Reshaping a minibinder against an archaeal acetyltransferase

The surface this binder covers is made of a helix, neighboring strands and nearby loops, with greasy side chains set among charged ones. It belongs to ribosomal protein S18-alanine N-acetyltransferase from an unclassified Candidatus Bathyarchaeota archaeon. Nothing here is measured in a lab: every structure and every outcome is a computed prediction.

The target sequence: MPSQVIVRRAEISDLKALYEIEVECFREEAFPLQYLKLFLSDAAFITLVMALEDRIIGYVTARIENFEGKCMGHIYSIAVKPEYRRRGIGSRLLESVEEILKEKGAKVCYLETRKDNLAAINFYLKHEYRVFEVLVDYYGDGKDGIRFLKFL

The starting minibinder, 91 residues long: LKPSNVEMSKNVKIVEVFDLMGNTVFLMFDEDYDSFVVQAFSKKGKLVLTIVISEDGVEIFINDPDVEGLEELIKELLKEVEKKIEKFKEQ

Backbone model:
């Protein structure tokens, strides 16, 4: 039987797996465990996992934000285990969370990434995100961020 | 937020990100339009200048006309981008 890869809402039981992926992918810049708990428990957050059978191999977290009557999506993290990269998993996770954000009324989606992270830059450009703003020292002294924006 | 007056396809890739005269510059290549797109962001993080370079020529879009030194920035940016495009095409 072919392996089944599914995208589903994350559950609190997924916490350990998500944290392991986050630390593996982002090391010293990984979100603390308490933030991952928030991603799984707070109604404003939408967290999706990619499961291969019973194993979590990637995830995405976004937040619904309302600002002056405008509903916006904010991507906090997209992570795929290294051994499963370059198989469209990140794209599928991103597209899935964007659809949910759109269904909830978000007209735009934005995110931040490091200016020196060319892989992330190319990934978001491919998904029709565009550079909206440069965030000086966003990640610390001399570590600028890039804010990407897409109309949903 | 309004749409950009410069259209880019899904097949855009970064060629280089660099600093010039206090601005952050994104040099990109759009494979579908066979064009280079250059965007310069000021020290305050706002888009000030967009340049599109293709077989049809060079198009310059001033996104923030109140920025001082735009003429010199355009001149230096075109010079630097020309070098980087030449190097990119040789790969």
């Amino acid at each position: 039987m072919p392996s089944q890869v599914i995208v589903r809402r994350a559950e609190i039981s997924d916490l350990k797996a998500l944290y392991e992926i986050e630390v593996e992918c982002f090391r010293e810049e990984a979100f603390p465990l308490q933030y991952l708990k928030l991603f799984l428990s707070d109604a404003a957050f939408i967290t999706l996992v990619m499961a291969l059978e019973d194993r979590i191999i990637g995830y995405v977290t976004a937040r619904i934000e309302n600002f002056e009557g405008k509903c916006m999506g904010h991507i906090y993290s997209i992570a795929v285990k290294p051994e499963y990269r370059r198989r469209g998993i990140g794209s599928r996770l991103l597209e899935s969370v964007e659809e949910i954000l759109k269904e909830k009324g978000a007209k735009v989606c934005y995110l931040e990434t490091r200016k020196d992270n060319l892989a992330a830059i190319n990934f978001y450009l491919k998904h029709e995100y565009r550079v909206f703003e440069v965030l000086v020292d966003y990640y610390g002294d001399g570590k600028d961020g890039i804010r990407f924006l897409k109309f949903l | 937020l309004k749409p950009s007056n410069v259209e880019m396809s899904k097949n855009v890739k970064i060629v280089e990100v660099f600093d010039l005269m206090g601005n952050t510059v994104f040099l990109m290549f759009d494979e579908d339009y066979d064009s280079f797109v250059v965007q310069a962001f000021s020290k305050k993080g706002k888009l000030v200048l967009t340049i599109v370079i293709s077989e049809d020529g060079v198009e310059i879009f001033i996104n923030d006309p109140d920025v001082e030194g735009l003429e010199e920035l355009i001149k230096e940016l075109l010079k630097e981008v020309e070098k980087k495009i030449e190097k990119f095409k040789e790969q």

Each round alters the working design, meaning the best one so far, and is judged against it.

What is the expected outcome of K10L? Probably much weaker binding. The binder's Lys10 sits in a loop against the target's Glu128, and with leucine there the binder has no convincing placement. Losing a positive charge beside an acidic residue is a plausible cause. Lysine stays.

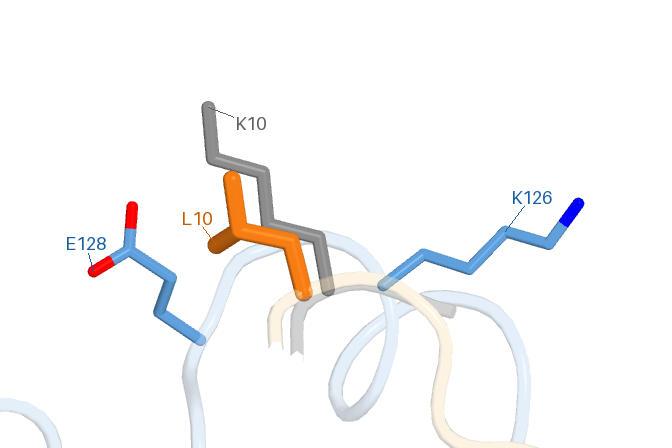
K10L near the target's Lys126 and Glu128, with the old side chain gray, the new one orange and target residues blue. Throughout, dashed lines are the polar contacts of just the one model drawn; the description keeps to bonds found in a majority of the models.

What is the predicted effect of V17L? Neutral. Val17, on the binder's first strand, rests against the target's Lys115, and so does leucine. Nearby, the binder's Ile14 trades contact with the target's Leu118 for Leu125. The change is set aside.

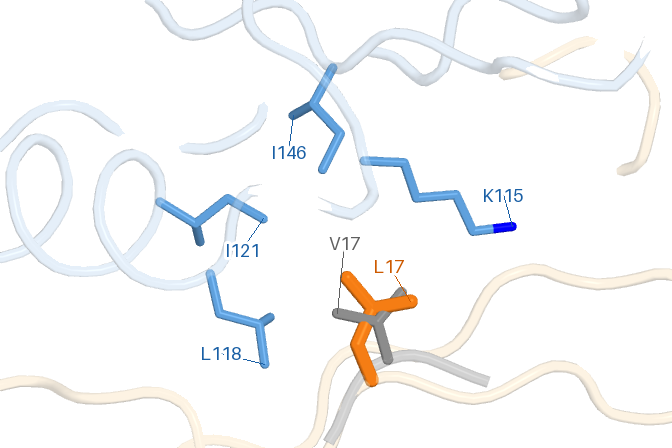
V17L with the target's Lys115, Leu118, Ile121 and Ile146.

Would skipping K10Y mean missing a better binder? No, predicted binding falls sharply. Tyrosine replaces the loop lysine beside the target's Glu128, and the complex becomes uncertain. A ring with a hydroxyl is apparently no substitute for a flexible, charged chain, so Lys10 remains.

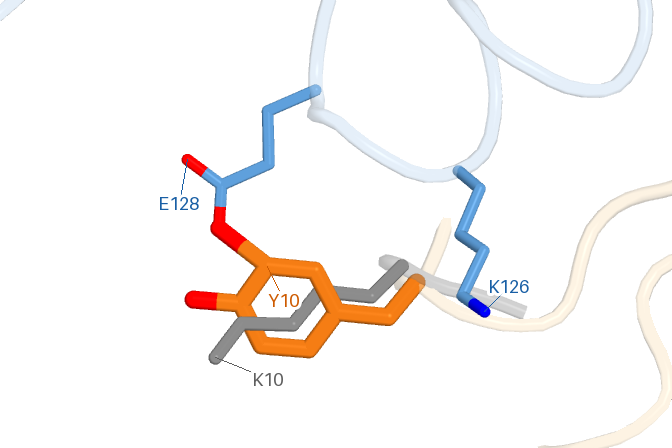
K10Y beside the target's Lys126 and Glu128.

Is K13S with F41Y good or bad news for binding? Neither, by prediction. On the binder's first strand, serine only grazes the target's Asn122 and Leu125, as Lys13 does. On its third strand, Phe41 lies across the target's Val131, Phe132, Glu133 and Val134. Tyrosine loses the Phe132 contact but hydrogen bonds to the Val131 backbone, perhaps an even trade. Neither change is kept.

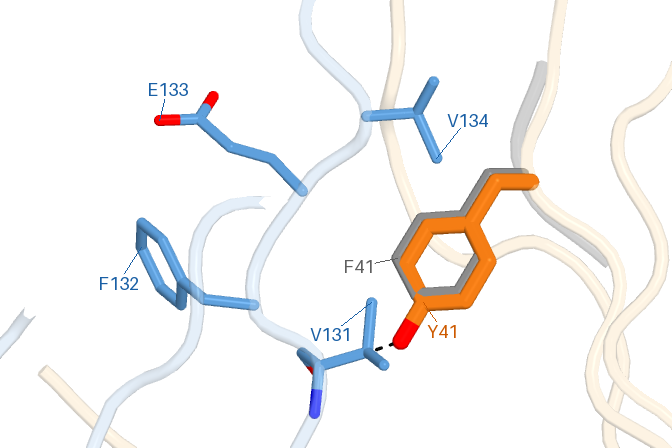
F41Y with the target's Val131, Phe132, Glu133 and Val134.

What should we expect from K13E? Probably improved binding. Like lysine, glutamate only brushes the target's Asn122 and Leu125, so direct contacts don't explain the gain. Reversing the charge may suit the wider electrostatic surroundings. Glu13 joins the working design.

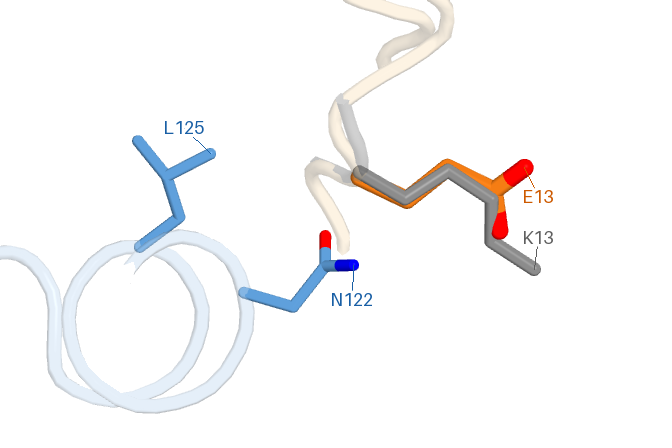
K13E near the target's Asn122 and Leu125.

What is the effect of M8Q with I14V? Strongly negative, as modelled. The binder's loop residue Met8 lies against the target's Arg130 and makes a backbone hydrogen bond to it, while Ile14 meets Ile121 and Asn122 on the target's helix. With a more polar residue at 8 and a shorter one at 14, no reliable arrangement emerges. Either could be responsible, and both are discarded.

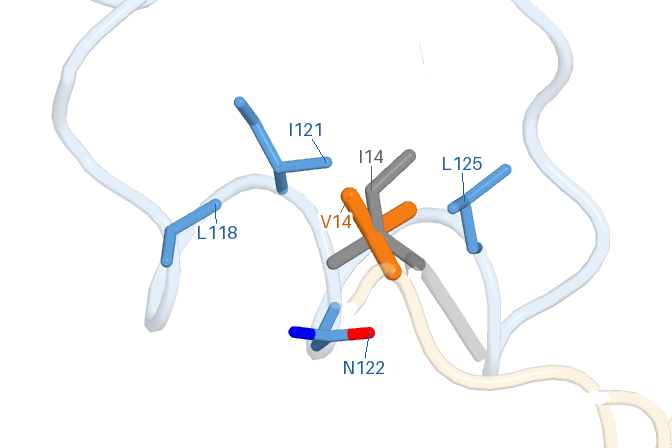
I14V with the target's Leu118, Ile121, Asn122 and Leu125.

Would leaving out F41L cost us a better binder? No, expected binding drops steeply. Phe41 covers the target's strand from Val131 to Val134, whereas the leucine variant cannot be placed with confidence. Since tyrosine is tolerated, this position seems to need a broad, flat ring as well as greasiness. Phe41 stays.

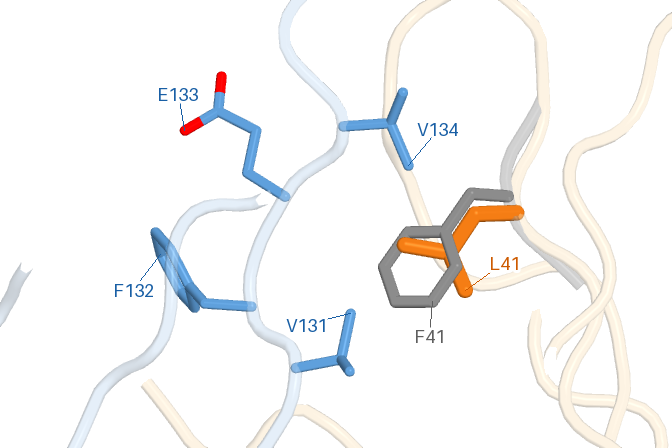
F41L along the target's Val131 to Val134.

What kind of news is K10D? Very bad news for predicted binding. In the working design, Lys10 forms a salt bridge with the target's Glu128. Aspartate would put like charges together, which may be why no dependable complex appears. The change is rejected.

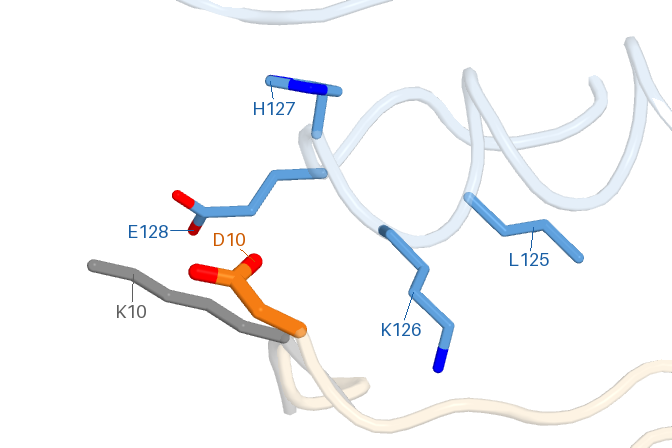
K10D laid onto the earlier design's pose, with the target's Leu125, Lys126, His127 and Glu128.

How is S35K expected to turn out? Binding is probably unchanged. This position on the binder's third strand has no lasting contact with the target as either serine or lysine. The working design keeps serine.

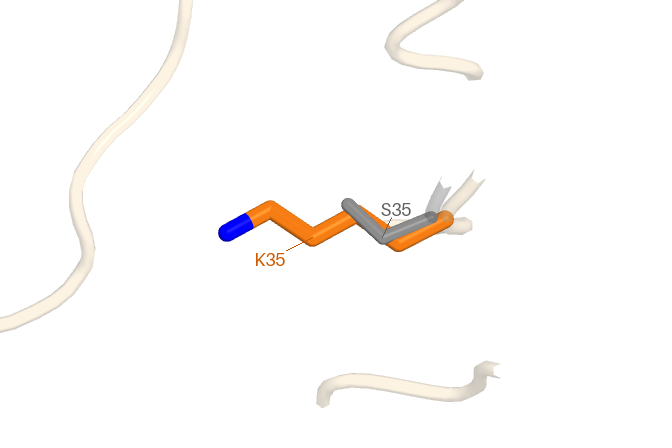
S35K, with no target residue close enough to draw.

Briefly, what is the predicted effect of F41Q with K46H? Strongly negative. The pair removes both the binder's ring over the target's Val131 to Val134 and the salt bridge from its loop residue Lys46 to the target's Glu133. The resulting placement is doubtful. F41L suggests that losing the ring could suffice, but the share due to K46H is unknown. Neither is kept.

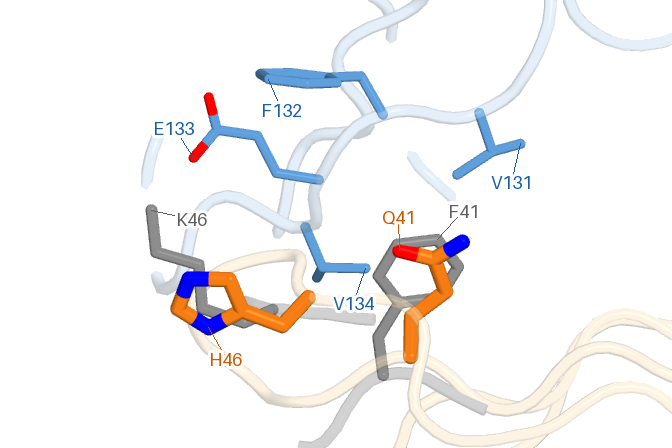
F41Q and K46H with the target's Val131 to Val134.

Would passing over I14A with F26H mean missing an improvement? No, modelled binding is far worse. Ile14 contacts the target's Ile121 and Asn122, and Phe26, on the binder's second strand, nestles against the target's Val131, Val134 and Ile146. Small alanine and polar histidine leave no credible complex, presumably through lost hydrophobic contact, though their effects can't be separated. Both are dropped.

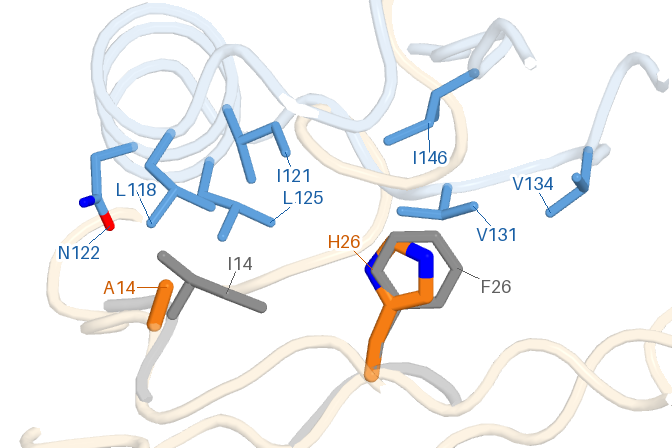
I14A and F26H laid onto the earlier design's pose, with the target's Leu118, Ile121, Asn122, Leu125, Val131, Val134 and Ile146.

Is K2I with K10D good news or bad? Bad, with a large predicted loss. The binder's loop residue Lys2 only skims the target's Phe151, while Lys10 pairs with the target's Glu128. The variant's contacts are too uncertain to read. K10D does similar damage alone, so we learn little about K2I. Both lysines stay.

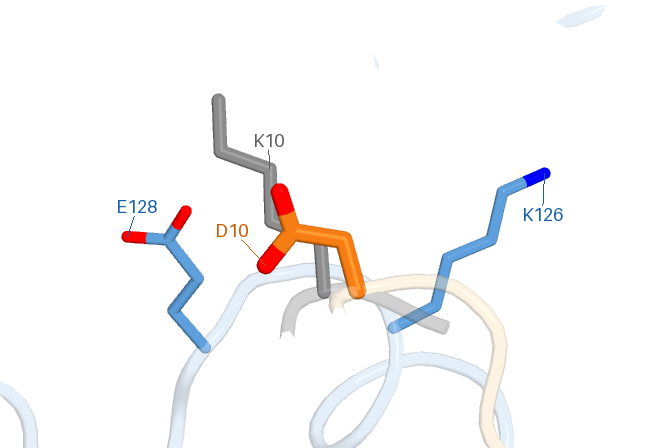
K10D near the target's Lys126 and Glu128.

What is the expected result of P3L? Probably unchanged binding. Pro3, in the binder's opening loop, has no consistent target contact, while leucine reaches the target's Phe132, Leu149 and Phe151. The chemistry looks well matched, yet the new contacts bring no clear gain, and the working design is unaltered.

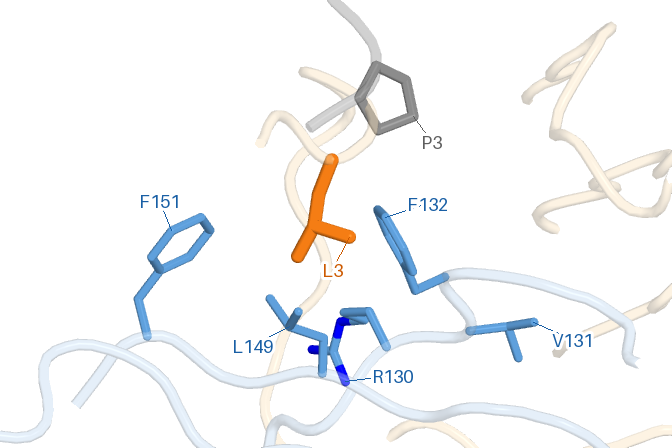
P3L with the old binder laid onto the new pose, beside the target's Arg130, Val131, Phe132, Leu149 and Phe151.

What is the computed effect of P3L with V17I? Positive. Leu3 again reaches the hydrophobic patch that proline misses. Ile17 keeps valine's contact with the target's Lys115, and the binder's Ile14 gains one with the target's Leu125. Since P3L alone is neutral, V17I appears to matter, though it may need Leu3 alongside it. Both enter the working design.

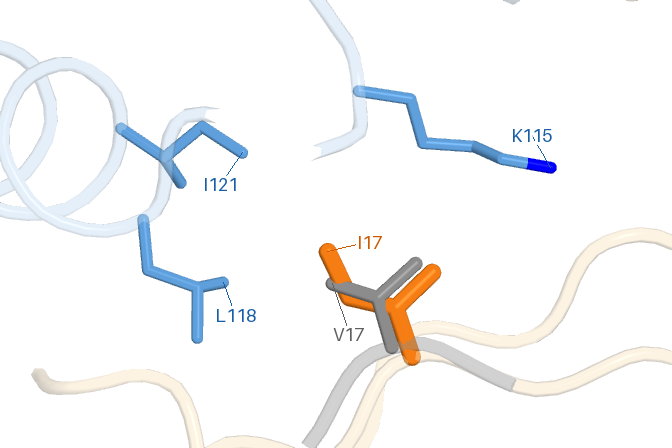
V17I with the target's Lys115, Leu118 and Ile121.

Would omitting M28F mean missing a better binder? No, it is predicted to bind about the same. On the binder's second strand, methionine and phenylalanine both lean on the target's Leu125. That leucine gains contact with the binder's Val12 and loses it with Ile14, which looks like a mere reshuffle. Met28 stays.

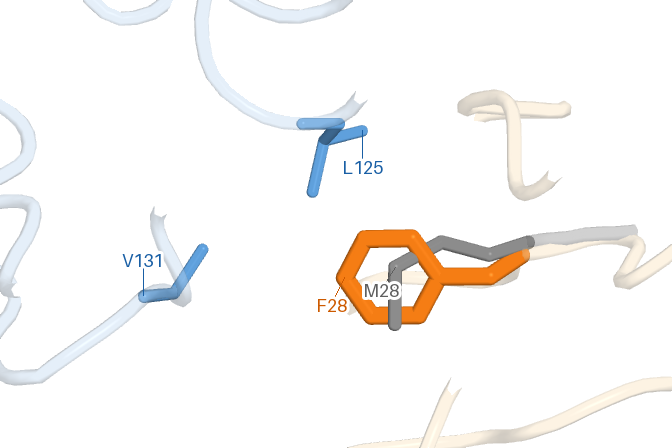
M28F with the target's Leu125 and Val131.

What news does N63E bring? Good news, as predicted binding improves. Neither asparagine nor glutamate at this binder loop position makes a persistent target contact, so the contacts offer no explanation. Glu63 is kept.

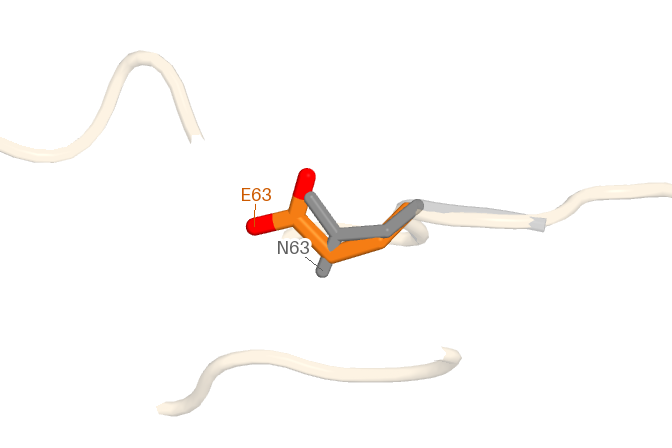
N63E, with no target residue near enough to show.

The best design overall carries P3L, K13E, V17I and N63E. Its interface is confidently modelled, and it is predicted to bind far better than the start.

Its sequence: LKLSNVEMSKNVEIVEIFDLMGNTVFLMFDEDYDSFVVQAFSKKGKLVLTIVISEDGVEIFIEDPDVEGLEELIKELLKEVEKKIEKFKEQ

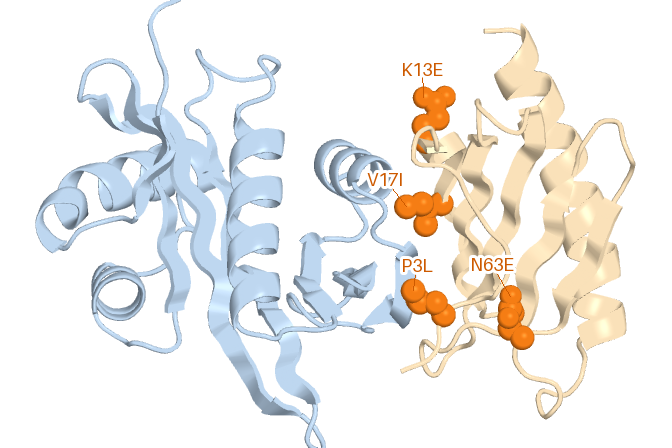
The final complex, with the target pale blue, the binder pale orange and side chains that differ from the start as orange spheres.

So what does this target want? The predictions favor an aromatic ring at binder position 41, over the target's Val131 to Val134, and lysine at 10, beside the target's Glu128. They also favor keeping the binder's hydrophobic Ile14 and Met28 against the helix and Phe26 against the strands, although phenylalanine serves at 28, and 14 and 26 are only tested in paired changes. Polar links complete the modelled interface: the binder's Asp19 pairs with the target's Lys115, its Met8 and Ser9 hydrogen bond to the target's Arg130, and its Gly45 bonds backbone to backbone with the target's Val134.

Beyond that core, the predictions favor Leu3 together with Ile17, and glutamate at 13 and 63 despite little or no target contact. They argue against leucine, tyrosine or aspartate at 10, against losing the ring at 41, and against shrinking Ile14 while making position 8 or 26 more polar.